# Building a binder for a microsporidian ribosomal protein

The target is a ribosomal protein from Nosematidae, a family of microsporidia, which are parasites that live inside other cells. The sequence used may be one domain of the full protein.

Target sequence: MIPIAFPLATDEQLRMINSYIENNTNLITGIKSCLKEINRESKGVLVLMGDTSPMDLITHLPGLCEEKNIKYIFVKSRKLLLKDYTSLFIHKKSYEELYNSILLSNN

The binder is a minibinder, a small helical protein of 82 residues.

Starting binder sequence: PSDEEVLRRLEELAEKVRELAKRHPDVDLDSAVEFMNSFLRGERGKPSTEKRQAAAVRVFEKAYGPELAEVFKEQVEIVFNQ

Structure prediction before any mutation:
């Protein structure tokens, strides 16, 4: 697991993420699409993977999220997801319970 | 500061990183160096913000500890705030 993988999703948060993946067809996935949402300052959660290799692919994202007050969370391994994604962005409006369960990291 | 002075200061920081690695063998030094290089390369040639720089230092400190984070902070100041 990469050293910058904080905060880690709880089992409940992972369950919510997988429920979202299972029940939705228009997922925002992949680094390019997620970066677009971050730059738009969309209210939501960036979901990253703790087994990302090389780490350089995502090194810049936690800091960018903190700059823009966007929540982010790490799943320990992409193998824990129901589908194989490198990243996800989940809008607050799409899953308020998940959003509210995650604290901003810059506090 | 001249380009030569900047290079000299960056070399001093590289030596400090090597010394810190000896004192902290459990720290993933290769990953820390990868982070430093990735951030500096990614911010090159575009407007940098103090907020984004500070956030990167906080993430680095959480992952690699306060002593290496002080070195990274000084690198950022040399490259972007001089």
């Amino acid at each position: 697991m990469i050293p910058i993988a904080f905060p880690l999703a709880t089992d409940e948060q992972l369950r919510m993420i997988n429920s979202y993946i299972e029940n939705n067809t228009n997922l925002i996935t992949g680094i390019k699409s997620c970066l677009k949402e971050i730059n738009r300052e969309s209210k939501g959660v960036l979901v990253l993977m703790g087994d990302t290799s090389p780490m350089d692919l995502i090194t810049h994202l936690p800091g960018l999220c903190e700059e823009k007050n966007i929540k982010y969370i790490f799943v320990k391994s992409r193998k824990l997801l129901l589908k194989d994604y490198t990243s996800l962005f989940i809008h607050k409006k799409s899953y308020e319970e998940l959003y509210n369960s995650i604290l901003l990291s810059n506090n | 500061p001249s380009d030569e002075e900047v290079l000299r200061r960056l070399e001093e920081l590289a030596e400090k990183v090597r010394e810190l690695a000896k004192r902290h063998p459990d720290v993933d030094l290769d990953s820390a160096v990868e982070f430093m290089n990735s951030f500096l390369r990614g911010e090159r040639g575009k407007p940098s913000t103090e907020k984004r720089q500070a956030a990167a230092v906080r993430v680095f400190e959480k992952a690699y500890g306060p002593e290496l984070a002080e070195v990274f902070k000084e690198q950022v100041e040399i490259v972007f705030n001089q």

The site on the target combines a helical surface with nearby loops. Pro3, Ile4 and Phe6 form a greasy loop patch. Met55, Asp56 and Thr59 lie on a helix, as do Pro62 and Gly63, with acidic Glu66 and Glu67 further along. The starting binder covered this surface with helices 2 and 3. From helix 2, Phe35 packed on Ile4, Met55 and Thr59, while Arg41 formed a salt bridge with Asp56. From helix 3, Arg52 and Arg58 paired with Glu67 and Glu66, and Val59, Ala63 and Tyr64 lined the greasy patch.

No binding was measured here: the structures, and every gain or loss between them, are computed predictions.

## Trial 1: E34Q/F35L

Two neighbors on binder helix 2 were changed together, Glu34 to glutamine and Phe35 to leucine. The pair was predicted to bind worse than the starting design, which remained the running best. Glu34 had packed on target Met55 and hydrogen-bonded to the backbone of Asp56; Phe35 had packed on Ile4, Met55 and Thr59. The variant's pose was too uncertain to show what replaced those contacts. Leucine's smaller, non-aromatic side chain may have filled the greasy pocket less well, but the two replacements cannot be separated.

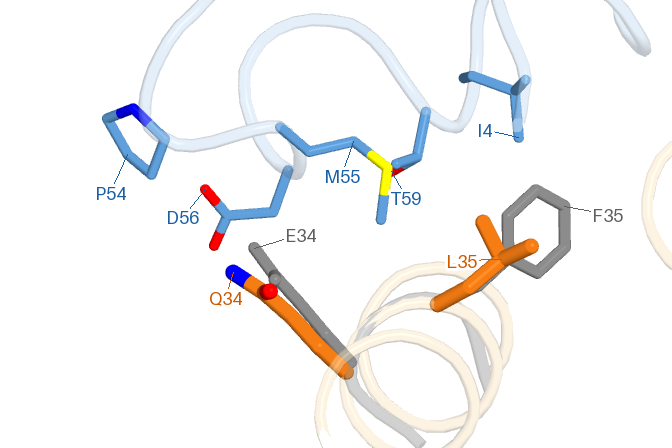
E34Q/F35L beside target residues Ile4, Pro54, Met55, Asp56 and Thr59, with the old side chains in gray, the new ones in orange and the target in blue. The close-ups each come from a single predicted structure, whose polar contacts are dashed; a bond that most other predictions lack is treated as absent in the text.

## Trial 2: F35I

Phe35 was replaced alone, this time by isoleucine. The variant ranked lower in the predictions, and the starting design stayed in place. Ile35 still packed on target Ile4 and Met55 and added Pro3, but it lost Thr59. Nearby, binder Ser31 and Ala63 lost their contacts with Pro3. A likely reason is that isoleucine, though greasy, lacks the size of phenylalanine's ring.

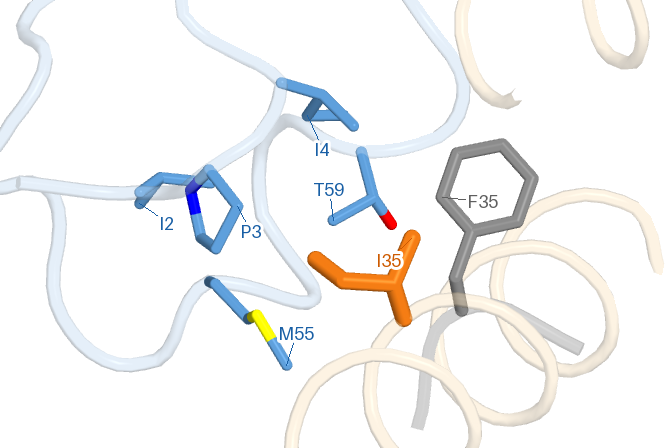
F35I beside target residues Ile2, Pro3, Ile4, Met55 and Thr59.

## Trial 3: R52I

Arg52, on binder helix 3, became isoleucine. No clear change in binding was predicted, so the running best was kept. Arg52 had packed on target Glu67 and formed a salt bridge with it. Ile52 gave up that charge pairing but packed on both Leu64 and Glu67. Greasy contact with Leu64 may have made up for the lost charge.

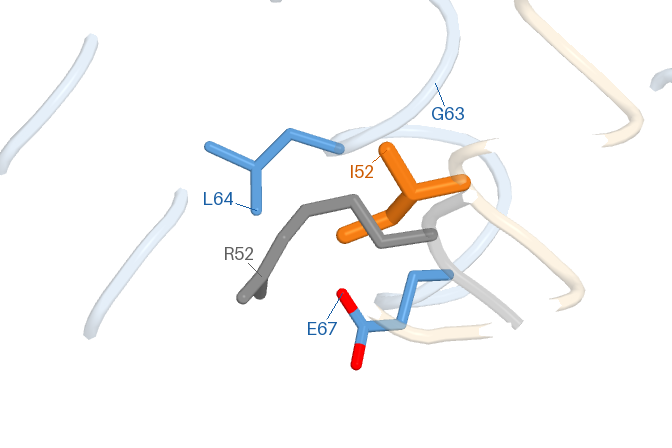
R52I beside target residues Gly63, Leu64 and Glu67.

## Trial 4: G42R

Gly42, near the end of binder helix 2, was replaced by arginine. This variant was predicted to bind better and became the running best. Glycine had made no steady contact with the target. Arg42 formed a salt bridge with Asp56, hydrogen-bonded to that residue's backbone, and both packed on and hydrogen-bonded to His60. The gain plausibly came from placing a long, positive side chain beside an acidic one.

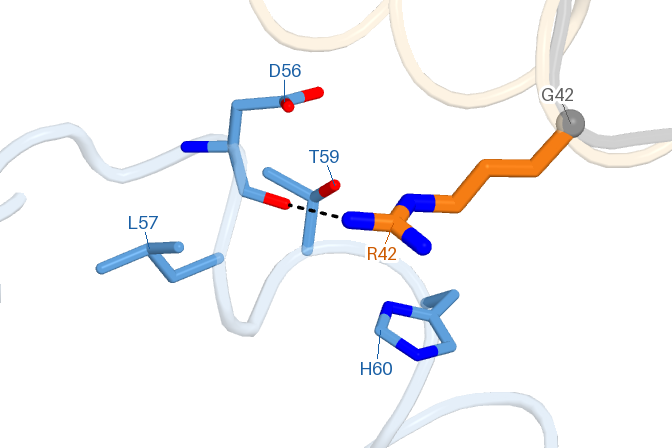
G42R beside target residues Asp56, Leu57, Thr59 and His60.

## Trial 5: R52Q/R58K

With Arg42 in place, two arginines on helix 3 were altered: Arg52 to glutamine and Arg58 to lysine. The double variant underperformed in silico and was set aside. Gln52 still packed on target Glu67 but lost the salt bridge. Lys58 no longer paired with Glu66; instead it packed on Asn106 and hydrogen-bonded to the backbone of Asn107. Two lost charge pairings may explain the drop, although R52I had shown that losing the one at position 52 need not be costly.

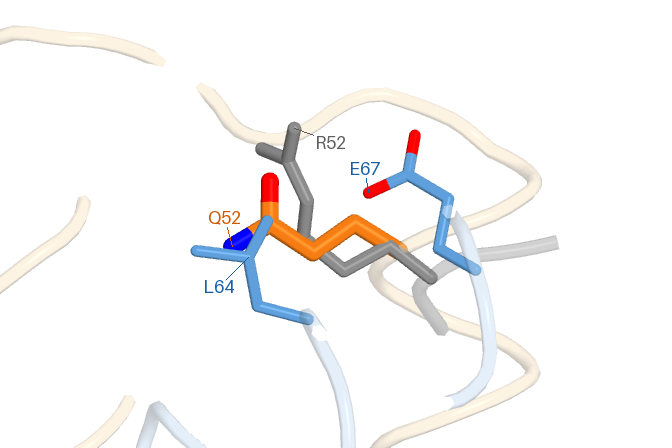
R52Q beside target residues Leu64 and Glu67.

## Trial 6: A56F

Ala56, on helix 3, was exchanged for phenylalanine. The replacement was predicted to stabilize the complex, and it joined Arg42 in the running best. Alanine had no steady target contact, whereas Phe56 packed on His60, Gly63 and Leu64. Some contacts elsewhere were lost, including that of Phe35 with Met55 and a hydrogen bond from Thr49 to Glu67. The large aromatic side chain probably buried enough new surface to outweigh them.

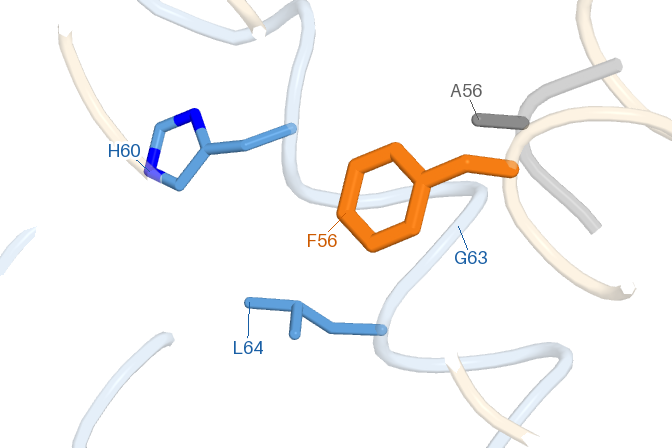
A56F beside target residues His60, Gly63 and Leu64.

## Trial 7: A14K/Q53G

Ala14 on helix 1 became lysine, and Gln53 on helix 3 became glycine. Together they gave a predicted gain, and both were carried forward. Neither position touched the target steadily before or after. The one change at the interface was that Phe35 again packed on Met55. The contacts do not really explain this result, nor show which replacement mattered.

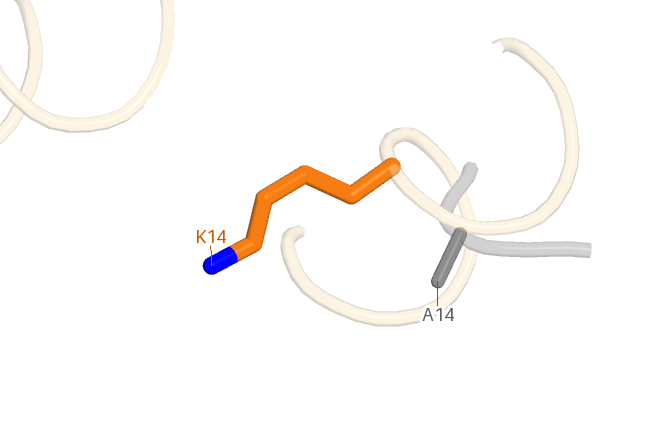
A14K, with no target residue close enough to be drawn.

## Trial 8: D28L/F56L

Asp28, in a binder loop, and the recently added Phe56 were both replaced by leucine. A predicted loss followed, so neither change was kept. Leu28 packed on target Pro3 just as Asp28 had. Leu56 held on to Gly63 but lost His60 and Leu64, and the hydrogen bonds from Glu34 and Lys51 to the target's backbone also disappeared. The smaller side chain at position 56 is a reasonable suspect, though the pairing leaves some doubt.

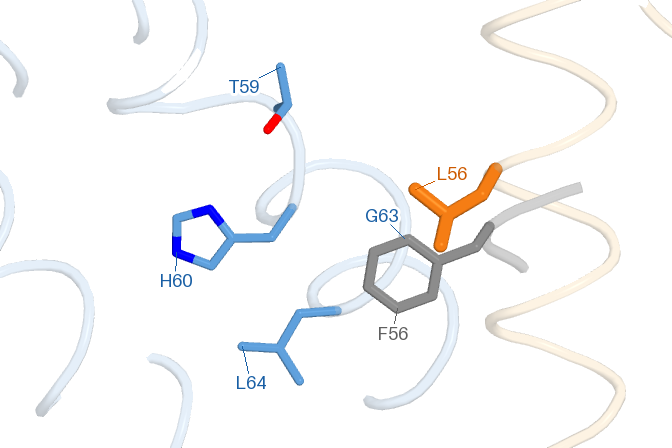
F56L beside target residues Thr59, His60, Gly63 and Leu64.

## Trial 9: R42L

Arg42 was changed to leucine, which tested the position without its charge. The variant was predicted to bind worse, and arginine stayed. Leu42 still packed on target His60, but the salt bridge with Asp56 and all the hydrogen bonds were gone. This suggests that arginine's polar and charged contacts mattered here, beyond simple bulk.

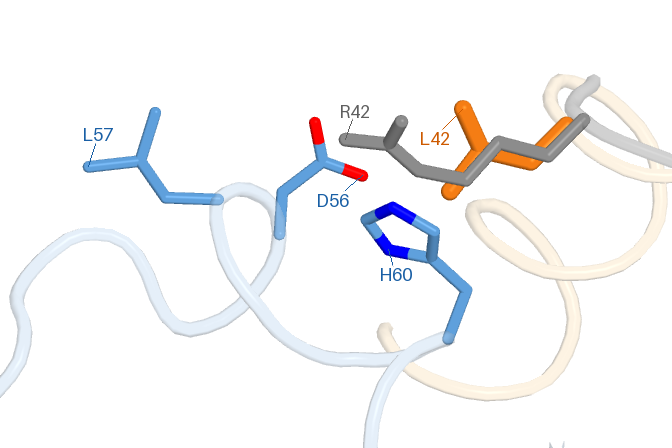
R42L beside target residues Asp56, Leu57 and His60.

## Trial 10: S38R/K62M

Ser38 on helix 2 became arginine while Lys62 on helix 3 became methionine. The result was a large predicted loss, and the running best did not change. Ser38 had hydrogen-bonded to target Asp56 and packed on Thr59; Lys62 had packed on Phe6 and hydrogen-bonded to the backbone of Ser105. The model gave no reliable placement for the variant. Arginine may simply have been too large where serine had fitted, but the loss belongs to the pair.

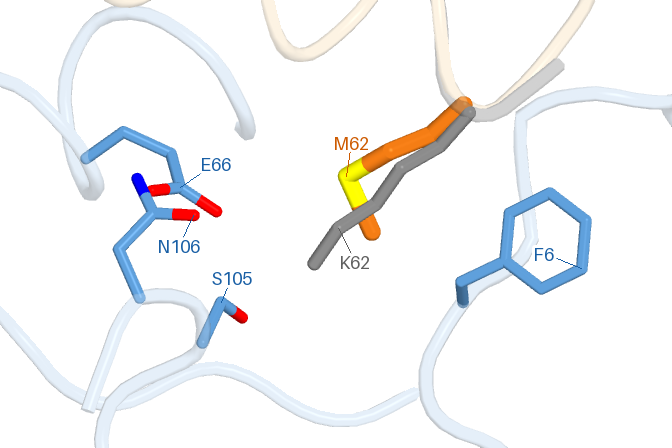
K62M laid onto the earlier design's pose, beside target residues Phe6, Glu66, Ser105 and Asn106.

## Trial 11: F35L/F56V

Both interface phenylalanines were trimmed, Phe35 to leucine and Phe56 to valine. The variant ranked far lower in the predictions and was dropped. Phe35 had covered target Ile4, Met55 and Thr59, and Phe56 had covered His60, Gly63 and Leu64. With no trustworthy pose, the new contacts are unknown. Losing two aromatic rings at once would be expected to shrink the greasy interface.

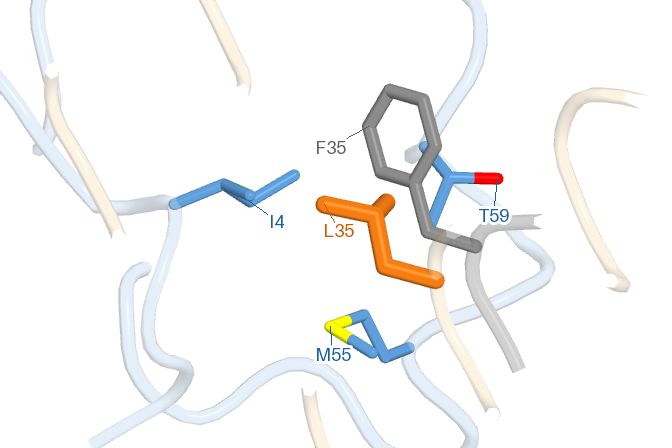
F35L beside target residues Ile4, Met55 and Thr59.

## Trial 12: E34D

Glu34 was shortened to aspartate, keeping its negative charge. Predicted binding was essentially level, and the running best stood. Glu34 had packed on target Met55 and hydrogen-bonded to the backbone of Met55 and Asp56. The shorter Asp34 only grazed Met55. That so much contact could go at so little predicted cost suggests that Glu34 had contributed little overall.

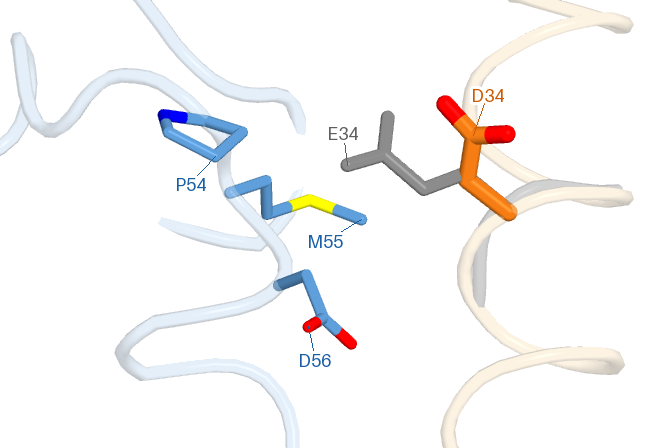
E34D beside target residues Pro54, Met55 and Asp56.

## Trial 13: F35S/K62H

Phe35 was replaced by serine and Lys62 by histidine. The pair was predicted to destabilize the complex severely, so the running best held. The contacts at stake were those of Phe35 with Ile4, Met55 and Thr59, and those of Lys62 with Phe6 and the backbone of Ser105. No dependable pose was obtained. A small polar serine is poorly suited to a greasy pocket, which may account for part of the loss, but the share due to histidine is unknown.

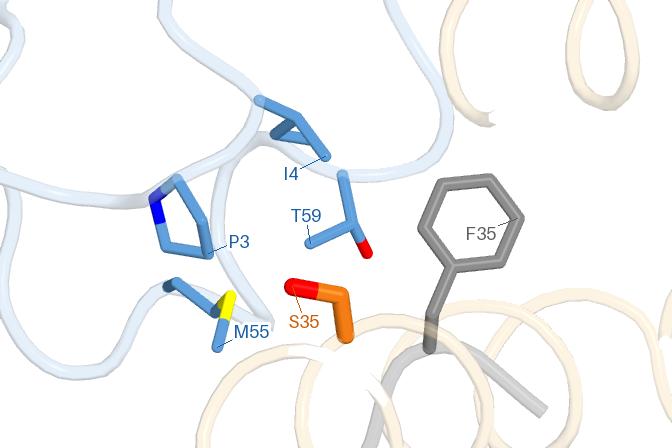
F35S beside target residues Pro3, Ile4, Met55 and Thr59.

## Trial 14: E34S/R58Y

Glu34 was changed to serine and Arg58 to tyrosine. This combination outperformed the running best in silico and replaced it. Ser34 made only a glancing contact with target Met55. Arg58 had paired with Glu66 and packed on Asn106; Tyr58 gave up the salt bridge and packed on Glu66, Ser105 and Asn107. The broad aromatic side chain may have suited this stretch of the surface, although the trial does not isolate it from serine.

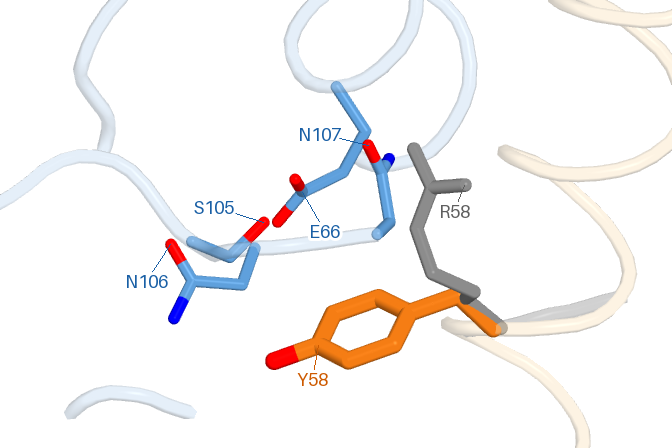
R58Y beside target residues Glu66, Ser105, Asn106 and Asn107.

## Trial 15: A63G

Ala63, on helix 3, was reduced to glycine. The variant was predicted to bind worse, and alanine was retained. Ala63 had packed on target Pro3 and Ile4, while Gly63 in the binder made only faint contact with them. Removing even one methyl group probably thinned the greasy contact with this loop.

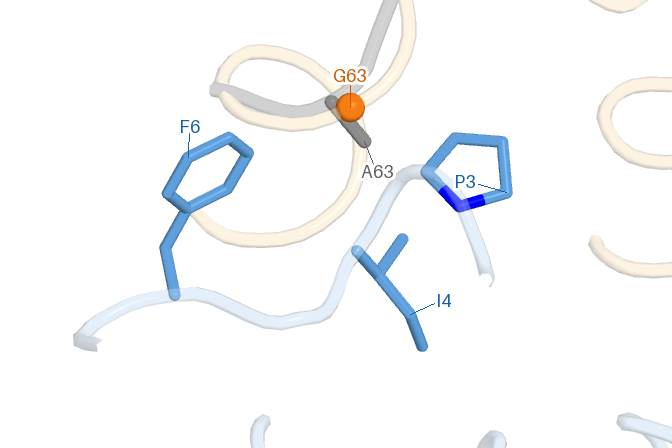
A63G beside target residues Pro3, Ile4 and Phe6.

## Trial 16: F35T

Phe35 was replaced alone once more, now by threonine. A large predicted loss resulted, and phenylalanine was kept. Phe35 had packed on target Ile4 and Thr59. Thr35 made only weak contact with Pro3, Ile4 and Met55, and binder residues Asp28, Ser31 and Ala63 all lost Pro3. Threonine is smaller and more polar, a likely poor match for this greasy spot.

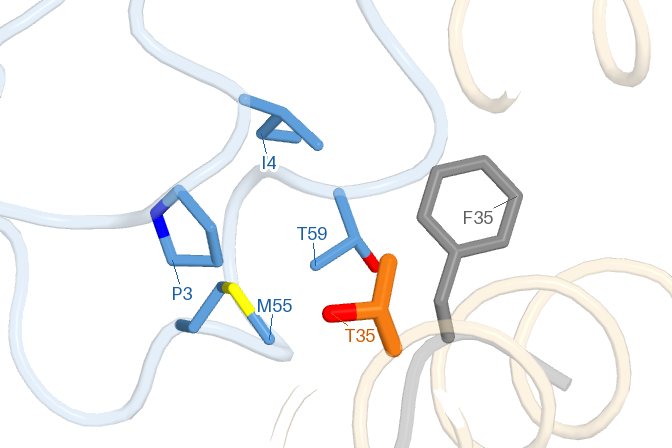
F35T beside target residues Pro3, Ile4, Met55 and Thr59.

## The best design

The overall best was the variant from trial 14, which combined G42R, A56F, A14K, Q53G, E34S and R58Y. It was predicted to bind far better than the starting design, with a confidently modelled interface.

Final binder sequence: PSDEEVLRRLEELKEKVRELAKRHPDVDLDSAVSFMNSFLRRERGKPSTEKRGAAFVYVFEKAYGPELAEVFKEQVEIVFNQ

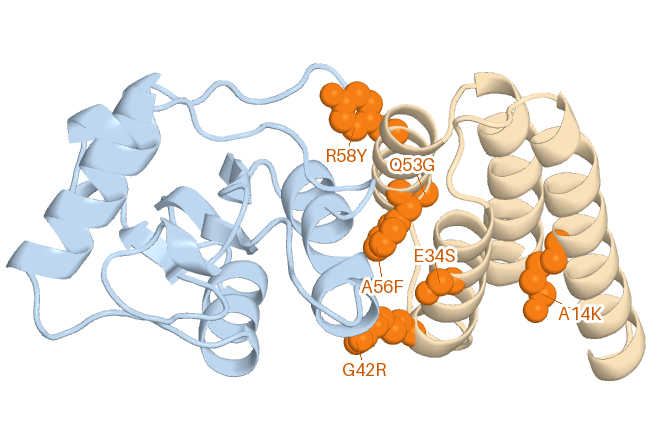
The whole final complex, with the target in pale blue, the binder in pale orange, and the side chains that differ from the start as orange spheres.

## What this target wants from a binder

The predictions favor a large aromatic side chain at position 35, set against target Ile4 and Thr59. Isoleucine and threonine each lost ground there on their own, threonine heavily, and leucine and serine did so in company. Position 56 also favors phenylalanine, against His60, Gly63 and Leu64; leucine and valine fared worse, though only alongside other changes.

Position 42 calls for arginine, whose charge and hydrogen bonds serve Asp56 and His60; both glycine and leucine ranked lower. Position 63 needs at least alanine's small greasy surface beside Pro3 and Ile4.

Other lessons are less certain. Tyrosine at position 58 looks favorable, but it arrived with serine at 34, and lysine at 58 was tried only with a change at 52. Position 34 seems tolerant, since aspartate cost nothing clear. Position 52 accepted isoleucine, so its salt bridge with Glu67 appears dispensable. Ser38 and Lys62 are best left alone, because changes involving them came with large losses, though never in isolation.

Above all, the predictions advise against shrinking the aromatic contacts or giving up the positive charge facing Asp56.